Substitutions in a nanobody against a Leptospira helix-turn-helix protein

The target is a DNA-binding helix-turn-helix protein from Leptospira borgpetersenii: MGKESAQARKSITSSLNVNEVVQNIKDLLEKKKVFLQKSLKEENIAKELGLNLHQLSEIVNVEFGNNFPSLINQYRIEEAKKLLLDHPEKTTSEIGSRAGFSSKSTFYMEFKKFTGTNPNAYRRKKLKSEAAFNKNI

The starting nanobody, numbered sequentially rather than by an antibody scheme: QVQLQESGGGLVQAGGSLRLSCKASGITLDDVSTTWYRQAPGKERELVALIFLTGSTKTVDSVKGRFTISRDNVQNTVYLEMNNLKPEDTAVYYCNARDLLSGVQYWGQGTQVTVSS

Predicted complex (target, then binder):
């Protein structure tokens, strides 16, 4: 049952052109926010779209200009930036977990890589700027 | 507990239409991909239509233009609208849902569609 179901899915999905694959990847990331799932692996996406890992990796590299882990982390960091401001009462470790990071050290490293600063400093600077703006209004 | 329940099958004349429903409980169909399969007597089970997790759809060539898969997230139901039915569409139709991360699949019990000439 499972093997035959997987092969039938591959057969029907092999008719997806590159543009359809790219759009499905964008929708998985932007509409479904699959990057929030800590256990997400490239093979999960490949299987959903009826591709092998090589095919998916090539499309991500060529069409997104990235490798899969970096693409996912980019989306996770953008989400973390929002969550840091929306939930000032939550620790930065909790924010990293909510954004889909499974380890605090990876979150801090990637956050600095993408933003140039650490999550605590980012939150303090942005909240201070917002408070100053609101005070002048 | 996850349950998928197909309905809407029956006897219909060639050229007629039916709408099959796959209602889910215990899972949210917006969070999974859903597939309709069919199995005619003495034949292997075959995929008919797929709705991806994203909501995009595909159908096999033999039913292209005649069958449409759709999802209603409010009703937590996936439909198969079948038009211009032919005797060769006679089969038991099954609903299948697959989880993205675990790969776990859930099956309904099936609904009989019989198309008379």
């Amino acid at each position: 049952m499972g093997k035959e179901s997987a092969q039938a899915r591959k057969s029907i999905t092999s008719s997806l052109n590159v543009n359809e694959v790219v759009q499905n990847i964008k929708d998985l990331l932007e509409k479904k926010k699959v990057f929030l799932q800590k256990s997400l692996k490239e093979e999960n996406i490949a299987k959903e779209l009826g591709l092998n890992l090589h095919q998916l990796s090539e499309i991500v590299n060529v069409e997104f200009g990235n490798n899969f882990p970096s693409l996912i982390n980019q989306y996770r960091i953008e989400e973390a930036k929002k969550l840091l401001l929306d939930h000032p009462e939550k620790t930065t470790s909790e924010i990293g977990s909510r954004a889909g990071f499974s380890s605090k050290s990876t979150f801090y490293m990637e956050f600095k890589k993408f933003t140039g600063t650490n999550p605590n400093a980012y939150r303090r600077k942005k909240l201070k700027s917002e408070a100053a703006f609101n005070k002048n209004i | 507990q996850v349950q998928l329940q197909e309905s809407g099958g029956g006897l219909v004349q060639a050229g007629g239409s039916l709408r099959l429903s796959c209602k889910a409980s215990g899972i949210t169909l917006d969070d999974v991909s859903t597939t309709w399969y069919r199995q005619a007597p003495g034949k292997e089970r075959e995929l008919v239509a797929l709705i991806f997790l994203t909501g995009s759809t595909k159908t096999v060539d033999s039913v292209k233009g005649r069958f449409t898969i759709s999802r209603d997230n409010v009703q937590n139901t996936v439909y198969l609208e079948m038009n211009n039915l032919k005797p060769e569409d006679t089969a038991v139709y099954y609903c299948n849902a697959r989880d993205l991360l675990s790969g776990v699949q859930y099956w309904g019990q099936g609904t009989q569609v019989t198309v008379s000439s």

Every structure and binding outcome here is computed, and none has been measured.

With Leu53 to Arg in CDR2 and Leu101 to Ile in CDR3, is the nanobody a poorer binder than the starting design? Yes, it is predicted to be far poorer. Binder Leu53 rests against target Leu28 and Lys32, while binder Leu101 meets target Gln37, Leu40 and Asn44. The variant cannot be placed reliably on the target, and this design alone cannot divide the blame. The starting sequence remains the working design.

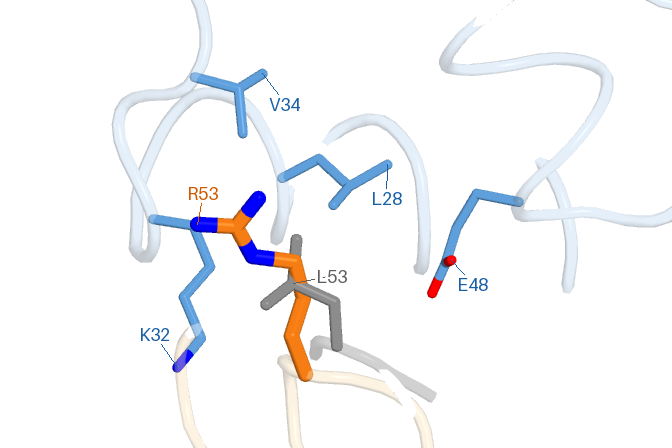
Leu53 to Arg, overlaid on the earlier pose, with the old side chain gray, the new one orange, and target Leu28, Lys32, Val34 and Glu48 blue. In every panel, a dashed line is a polar contact in that particular model; the text follows the consensus of the predictions, so the two can differ.

Does Ser33 to Arg in CDR1 make binding stronger or weaker? Much weaker, by prediction. The small serine hydrogen bonds to target Arg9, and with arginine no dependable complex emerges. A long, positive side chain probably both crowds and repels the target's arginine.

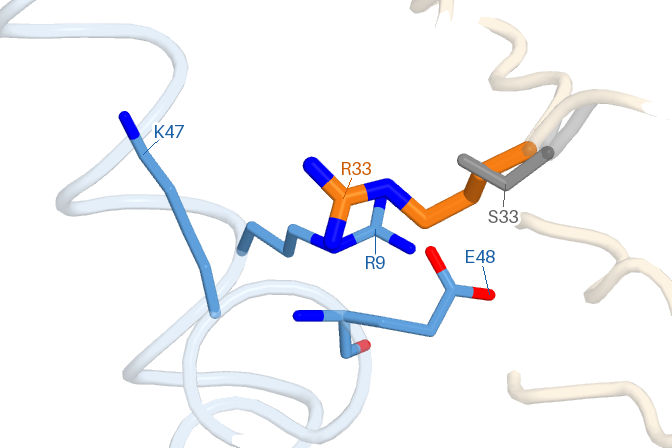
Ser33 to Arg, overlaid on the earlier pose, with target Arg9, Lys47 and Glu48.

What happens if we go with Arg98 to Tyr and Leu101 to Trp, both in CDR3? Predicted binding falls sharply. Binder Arg98 forms a salt bridge with target Glu48; tyrosine instead lies against target Lys47 and Glu48 and hydrogen bonds to the backbone of Asn44. The tryptophan reaches target Val34 but gives up leucine's contacts with Leu40 and Asn44. Binder Thr54 also loses target Asn24, so the disturbance seems to spread beyond the loop. Either substitution could be responsible.

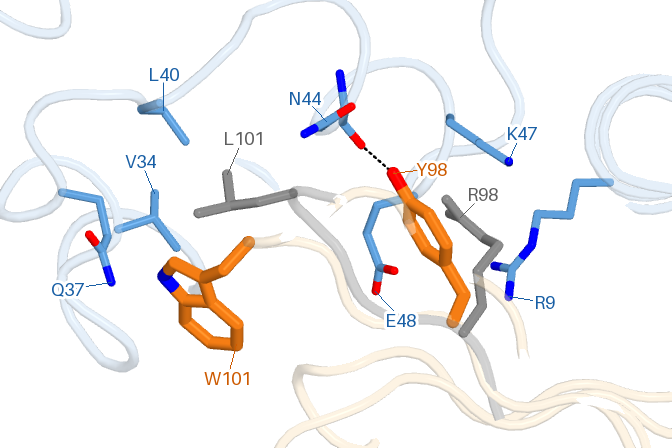
Arg98 to Tyr and Leu101 to Trp, with target Arg9, Val34, Gln37, Leu40, Asn44, Lys47 and Glu48.

Is the Lys58 to Tyr variant a poorer binder than the working design? Yes, far poorer in the model. This CDR2 lysine lies along target Ile12 and Leu16, hydrogen bonds to Ser15 and pairs with Glu20. The variant has no trustworthy bound structure, but a rigid ring may fit badly where a flexible chain lay.

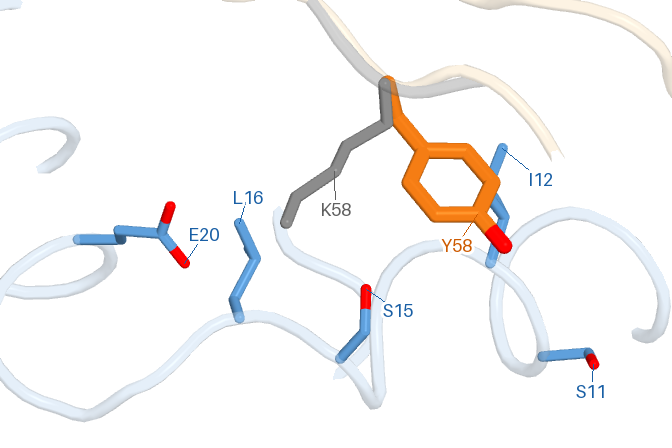
Lys58 to Tyr, overlaid on the earlier pose, with target Ile12, Ser15, Leu16 and Glu20.

Which word suits binding after Leu50 to Arg in CDR2, stronger or weaker? Weaker, and the predicted drop is large. The leucine sits against target Arg9, so the substitution would bring two positive charges together. Repulsion is a plausible cause, though the variant's position on the target is uncertain.

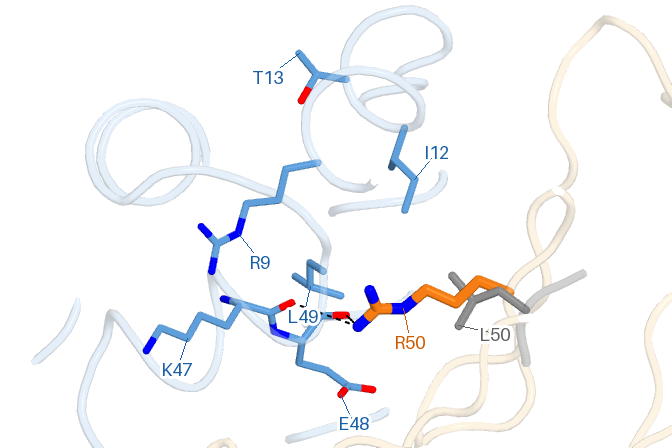
Leu50 to Arg, with target Arg9, Ile12, Thr13 and Glu48.

What happens to binding with Asp30 to Gly in CDR1 and Leu53 to Met? It is expected to get much weaker. Binder Asp30 holds target Lys32 through a salt bridge and a backbone hydrogen bond, and binder Leu53 touches that same lysine. Glycine removes the charge, while methionine replaces a branched side chain with a more flexible one. No convincing complex results, and the two effects cannot be separated.

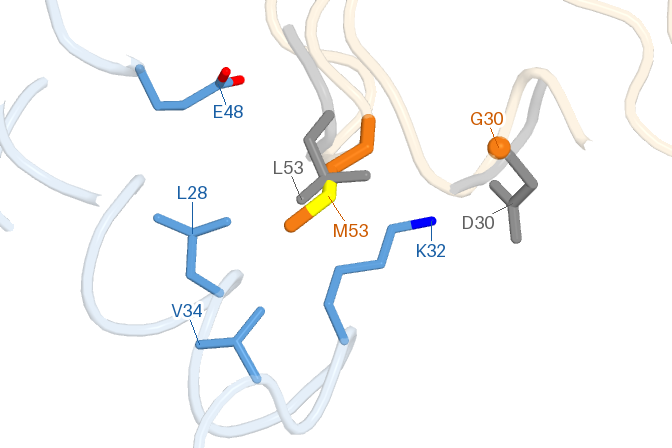
Asp30 to Gly and Leu53 to Met, overlaid on the earlier pose, with target Leu28, Lys32, Val34 and Glu48.

Does Asp30 to Thr on its own give a poorer binder? Yes, a far poorer one is predicted, again without a settled binding position. Threonine can hydrogen bond but has no negative charge to offer target Lys32, which suggests that the aspartate's salt bridge is an important anchor.

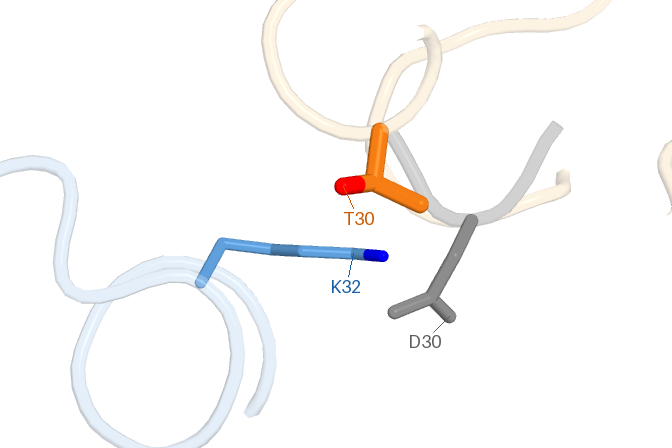
Asp30 to Thr, with target Lys32.

Is binding stronger or weaker with Arg98 to Glu? It is computed to be weaker. Reversing the charge removes a positive group near target Arg9 and trades the salt bridge with target Glu48 for one with Lys47. That looks reasonable locally, but binder Phe52 loses target Leu16 and binder Thr54 no longer nestles against target Asn24. These losses in CDR2 may outweigh any local gain.

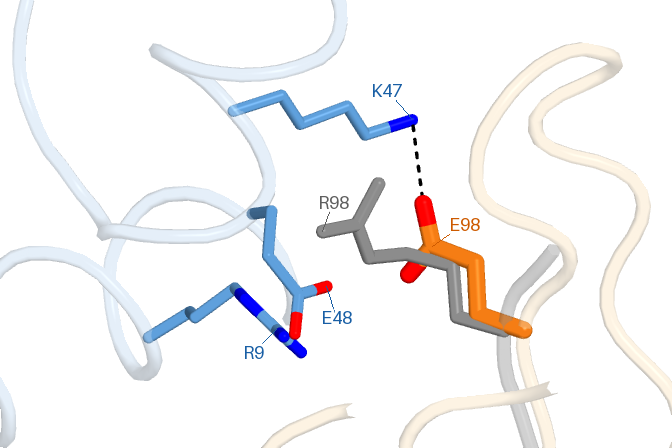
Arg98 to Glu, with target Arg9, Lys47 and Glu48.

What does Thr54 to Val in CDR2 do to binding? The prediction improves. Threonine hydrogen bonds to target Asn24 and touches Asp27 and Leu28. Valine, similar in shape but with a methyl in place of the hydroxyl, lets go of Asn24 and keeps the other two. A nonpolar group beside target Leu28 may be worth more than a hydrogen bond that water could also supply. Val54 joins the working design.

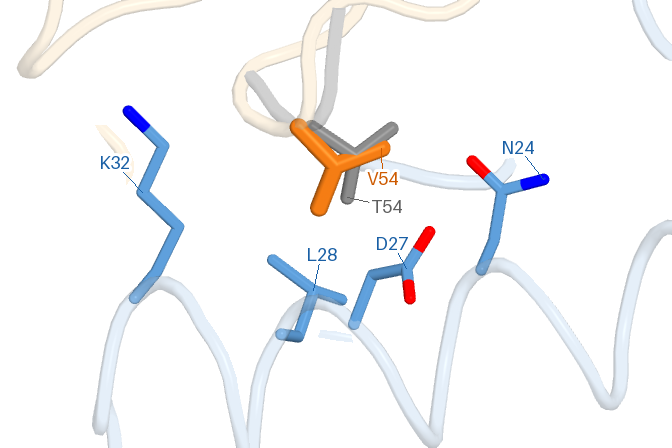
Thr54 to Val, with target Asn24, Asp27, Leu28 and Lys32.

Is the Arg98 to Trp variant a poorer binder than this new working design? Yes, it is modelled as poorer. Binder Arg98 now sits near target Arg9 without its earlier salt bridge, and tryptophan lies against target Arg9 and Lys47. However, a backbone hydrogen bond to target Asn44 shifts from binder Leu101 to Leu100, and binder Arg45 and Leu100 lose target Met1 and Val34, respectively. Making room for the ring may cost more than it returns.

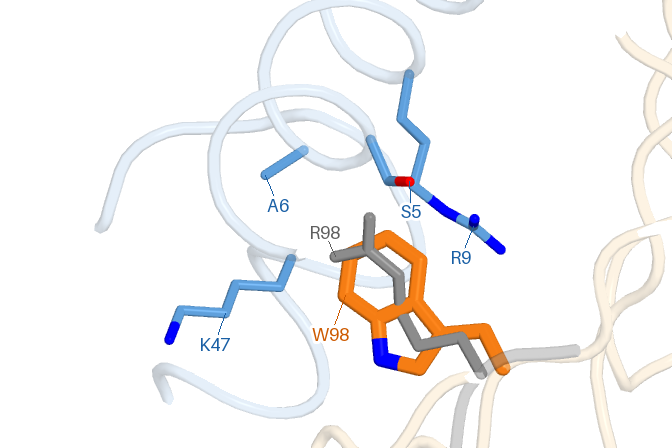
Arg98 to Trp, with target Ser5, Ala6, Arg9 and Lys47.

Stronger or weaker with Arg98 to Leu? Much weaker, according to the prediction. Leucine touches only target Lys47. Binder Thr35 and Leu100 gain contacts, but binder Leu50 comes away from target Arg9 and binder Leu101 fits less closely against target Asn44. Simply removing the positive charge near target Arg9 appears not to be enough.

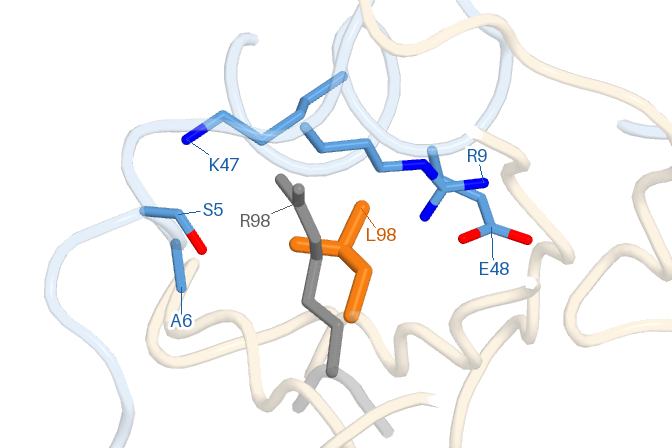
Arg98 to Leu, with target Ser5, Ala6, Arg9, Lys47 and Glu48.

What happens if we combine Arg98 to Trp with Gln105 to Glu in CDR3? Predicted binding improves. Binder Gln105 has no lasting contact in the working design, whereas glutamate touches target Met1 and hydrogen bonds to Ser5 and the backbone of Gly2. The tryptophan now meets target Met1, Asn44 and Lys47. Binder Arg45 gains a salt bridge with target Glu4, while binder Lys58 loses its own with target Glu20.

Since tryptophan alone is unfavorable, the glutamate makes the difference here, perhaps by holding the start of the target chain against the ring. Whether it would help without the tryptophan is untested. Both substitutions enter the working design.

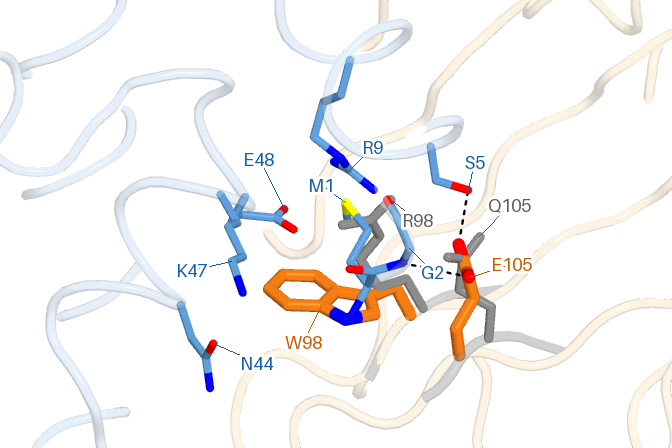
Arg98 to Trp and Gln105 to Glu, with target Met1, Gly2, Ser5, Arg9, Asn44, Lys47 and Glu48.

Do Leu100 to Phe and Glu105 to Gln together make a poorer binder? Yes, the computed binding is weaker. Phenylalanine in CDR3 keeps leucine's neighbors, target Asn44, Ile45 and Glu48, and adds Val34 and Leu40. Glutamine retains only the bond to target Ser5, and binder Trp98 loses target Met1 and Asn44. This fits the idea that glutamate supports the tryptophan, although the phenylalanine could share the blame.

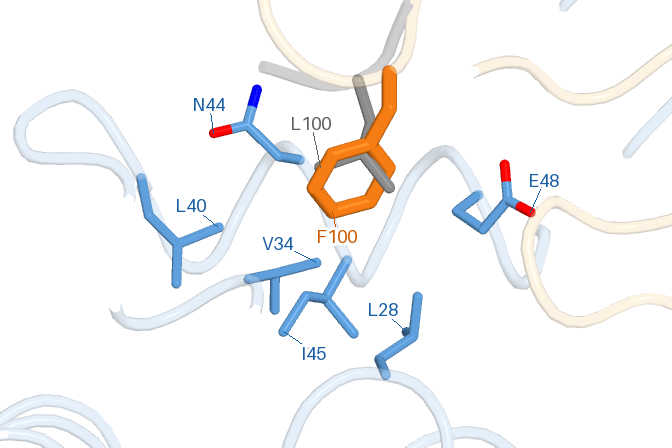
Leu100 to Phe, with target Leu28, Val34, Leu40, Asn44, Ile45 and Glu48.

Is binding stronger or weaker with Leu50 to Tyr and Lys58 to Phe? Far weaker, the model says. Tyrosine stays against target Arg9 and hydrogen bonds to Glu48, but leaves Ile12. Phenylalanine keeps target Ile12 while losing Leu16 and Ser15, and binder Phe52 parts from target Glu48. Two added rings may be too bulky for this face, though neither is tested alone.

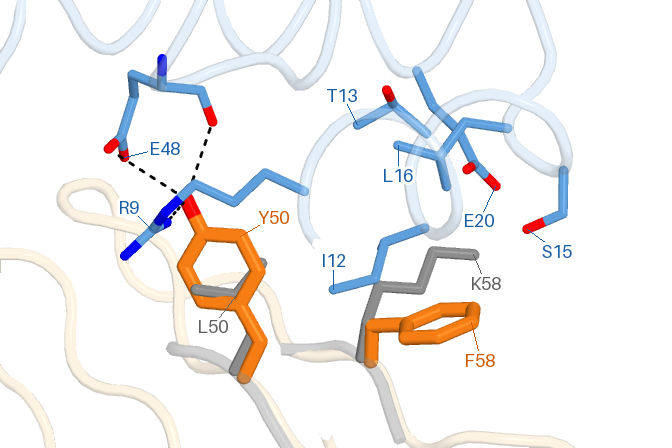
Leu50 to Tyr and Lys58 to Phe, with target Arg9, Ile12, Ser15, Leu16 and Glu48.

What happens to binding with Leu50 to Ser? It is predicted to weaken greatly. Leucine spans target Arg9 and Ile12, while serine makes no consistent contact. Binder Ser33 also loses its hydrogen bond to target Arg9, and binder Tyr37 and Arg45 lose contacts with target Ala8 and Glu4. Taken with the arginine and tyrosine designs, this suggests that position 50 needs a medium-sized nonpolar side chain.

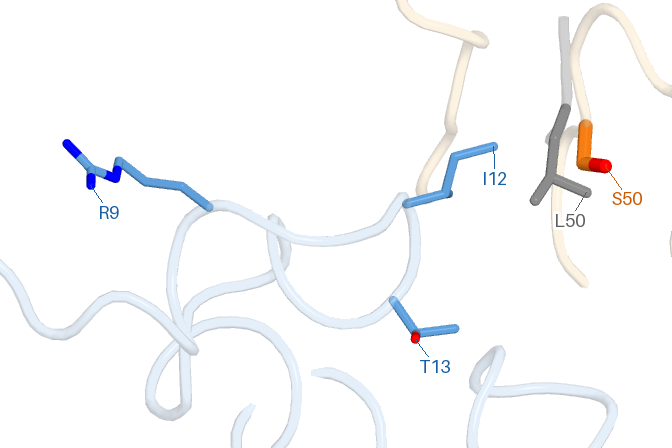
Leu50 to Ser, with target Arg9, Ile12 and Thr13.

Is the Lys58 to Asn variant a poorer binder? No, it is predicted to be about equivalent. Asparagine still touches target Ile12 but gives up Leu16 and the bond to Ser15, while binder Tyr37 gains a hydrogen bond to target Ser5. Lysine's charge and reach seem dispensable here, so the trouble with tyrosine at this position more likely came from its ring. The working design keeps Lys58.

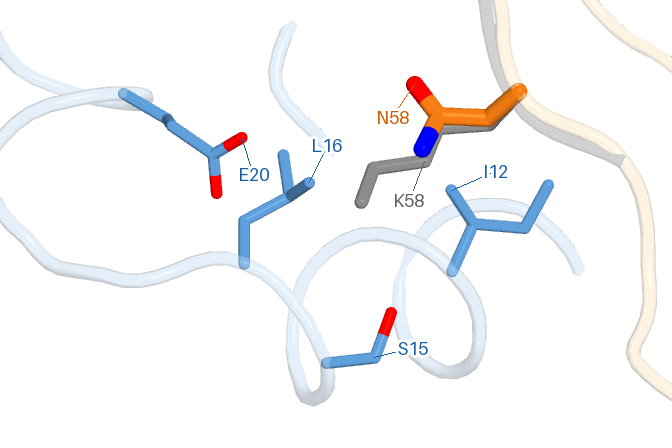
Lys58 to Asn, with target Ile12, Ser15, Leu16 and Glu20.

Stronger or weaker with Leu53 to Arg by itself? Much weaker in the prediction, with no reliable bound arrangement. Leucine covers target Leu28 and Lys32, so arginine would put a charge beside one nonpolar neighbor and one positive one. That likely mismatch could also account for the first design's result.

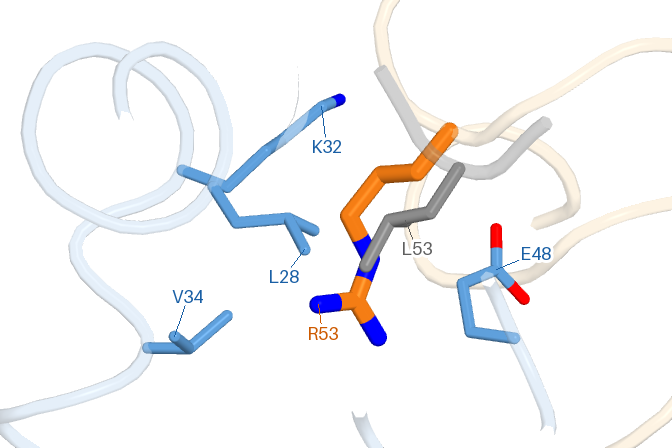
Leu53 to Arg, overlaid on the earlier pose, with target Leu28, Lys32, Val34 and Glu48.

What happens if we go with Leu53 to Trp? Modelled binding gets much weaker. Tryptophan keeps the contacts with target Leu28 and Lys32 and the backbone hydrogen bond to Glu48, and it adds Val34. Binder Phe52 even gains target Leu16. These contacts do not explain the drop, though the large ring may strain the fit.

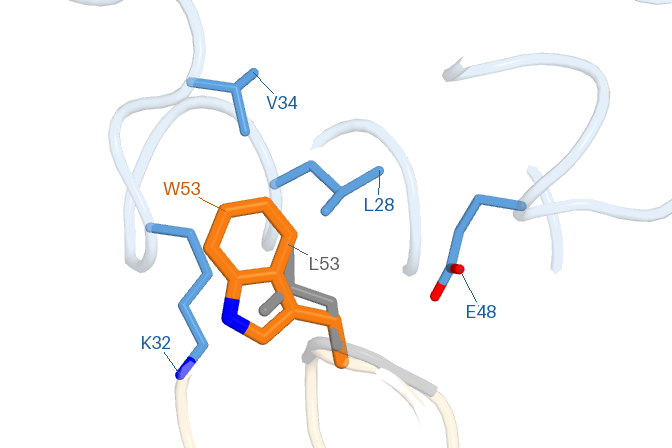
Leu53 to Trp, with target Leu28, Lys32, Val34 and Glu48.

Which design comes out best overall? The one carrying Thr54 to Val, Arg98 to Trp and Gln105 to Glu. It is predicted to bind far better than the starting nanobody, and its interface is modelled with confidence.

Its sequence is: QVQLQESGGGLVQAGGSLRLSCKASGITLDDVSTTWYRQAPGKERELVALIFLVGSTKTVDSVKGRFTISRDNVQNTVYLEMNNLKPEDTAVYYCNAWDLLSGVEYWGQGTQVTVSS

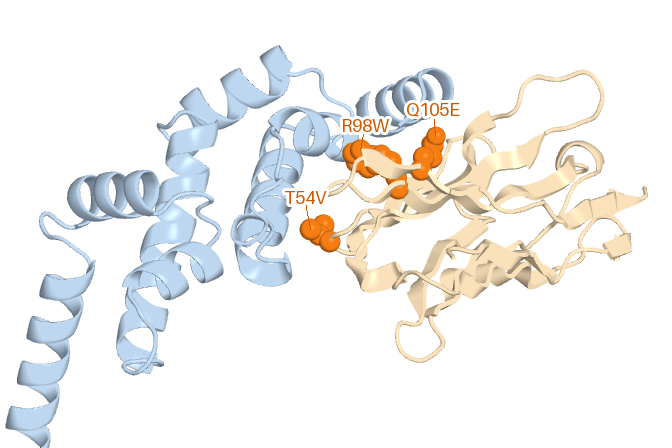
The whole final complex, with the target pale blue, the binder pale orange, and binder Val54, Trp98 and Glu105 as orange spheres.

So what does this target want from a binder? In CDR1, the predictions favor a negative side chain at position 30 for target Lys32 and a small hydrogen-bonding one at 33 for target Arg9. In CDR2, they favor modest nonpolar side chains: binder Leu50 against target Arg9 and Ile12, and binder Leu53 and Val54 around target Leu28. Binder position 58 accepts lysine or asparagine. In CDR3, they favor Trp98 when it is paired with Glu105, the two together engaging target Met1, Gly2 and Ser5, while binder Leu100 stays against target Asn44, Ile45 and Glu48.

The predictions argue against arginine at binder positions 33, 50 and 53, all of which face positive target residues. They also disfavor removing the charge at 30, shrinking 50 to serine, placing large rings at 53 or 58, and replacing Arg98 on its own, even when the new side chain finds additional contacts.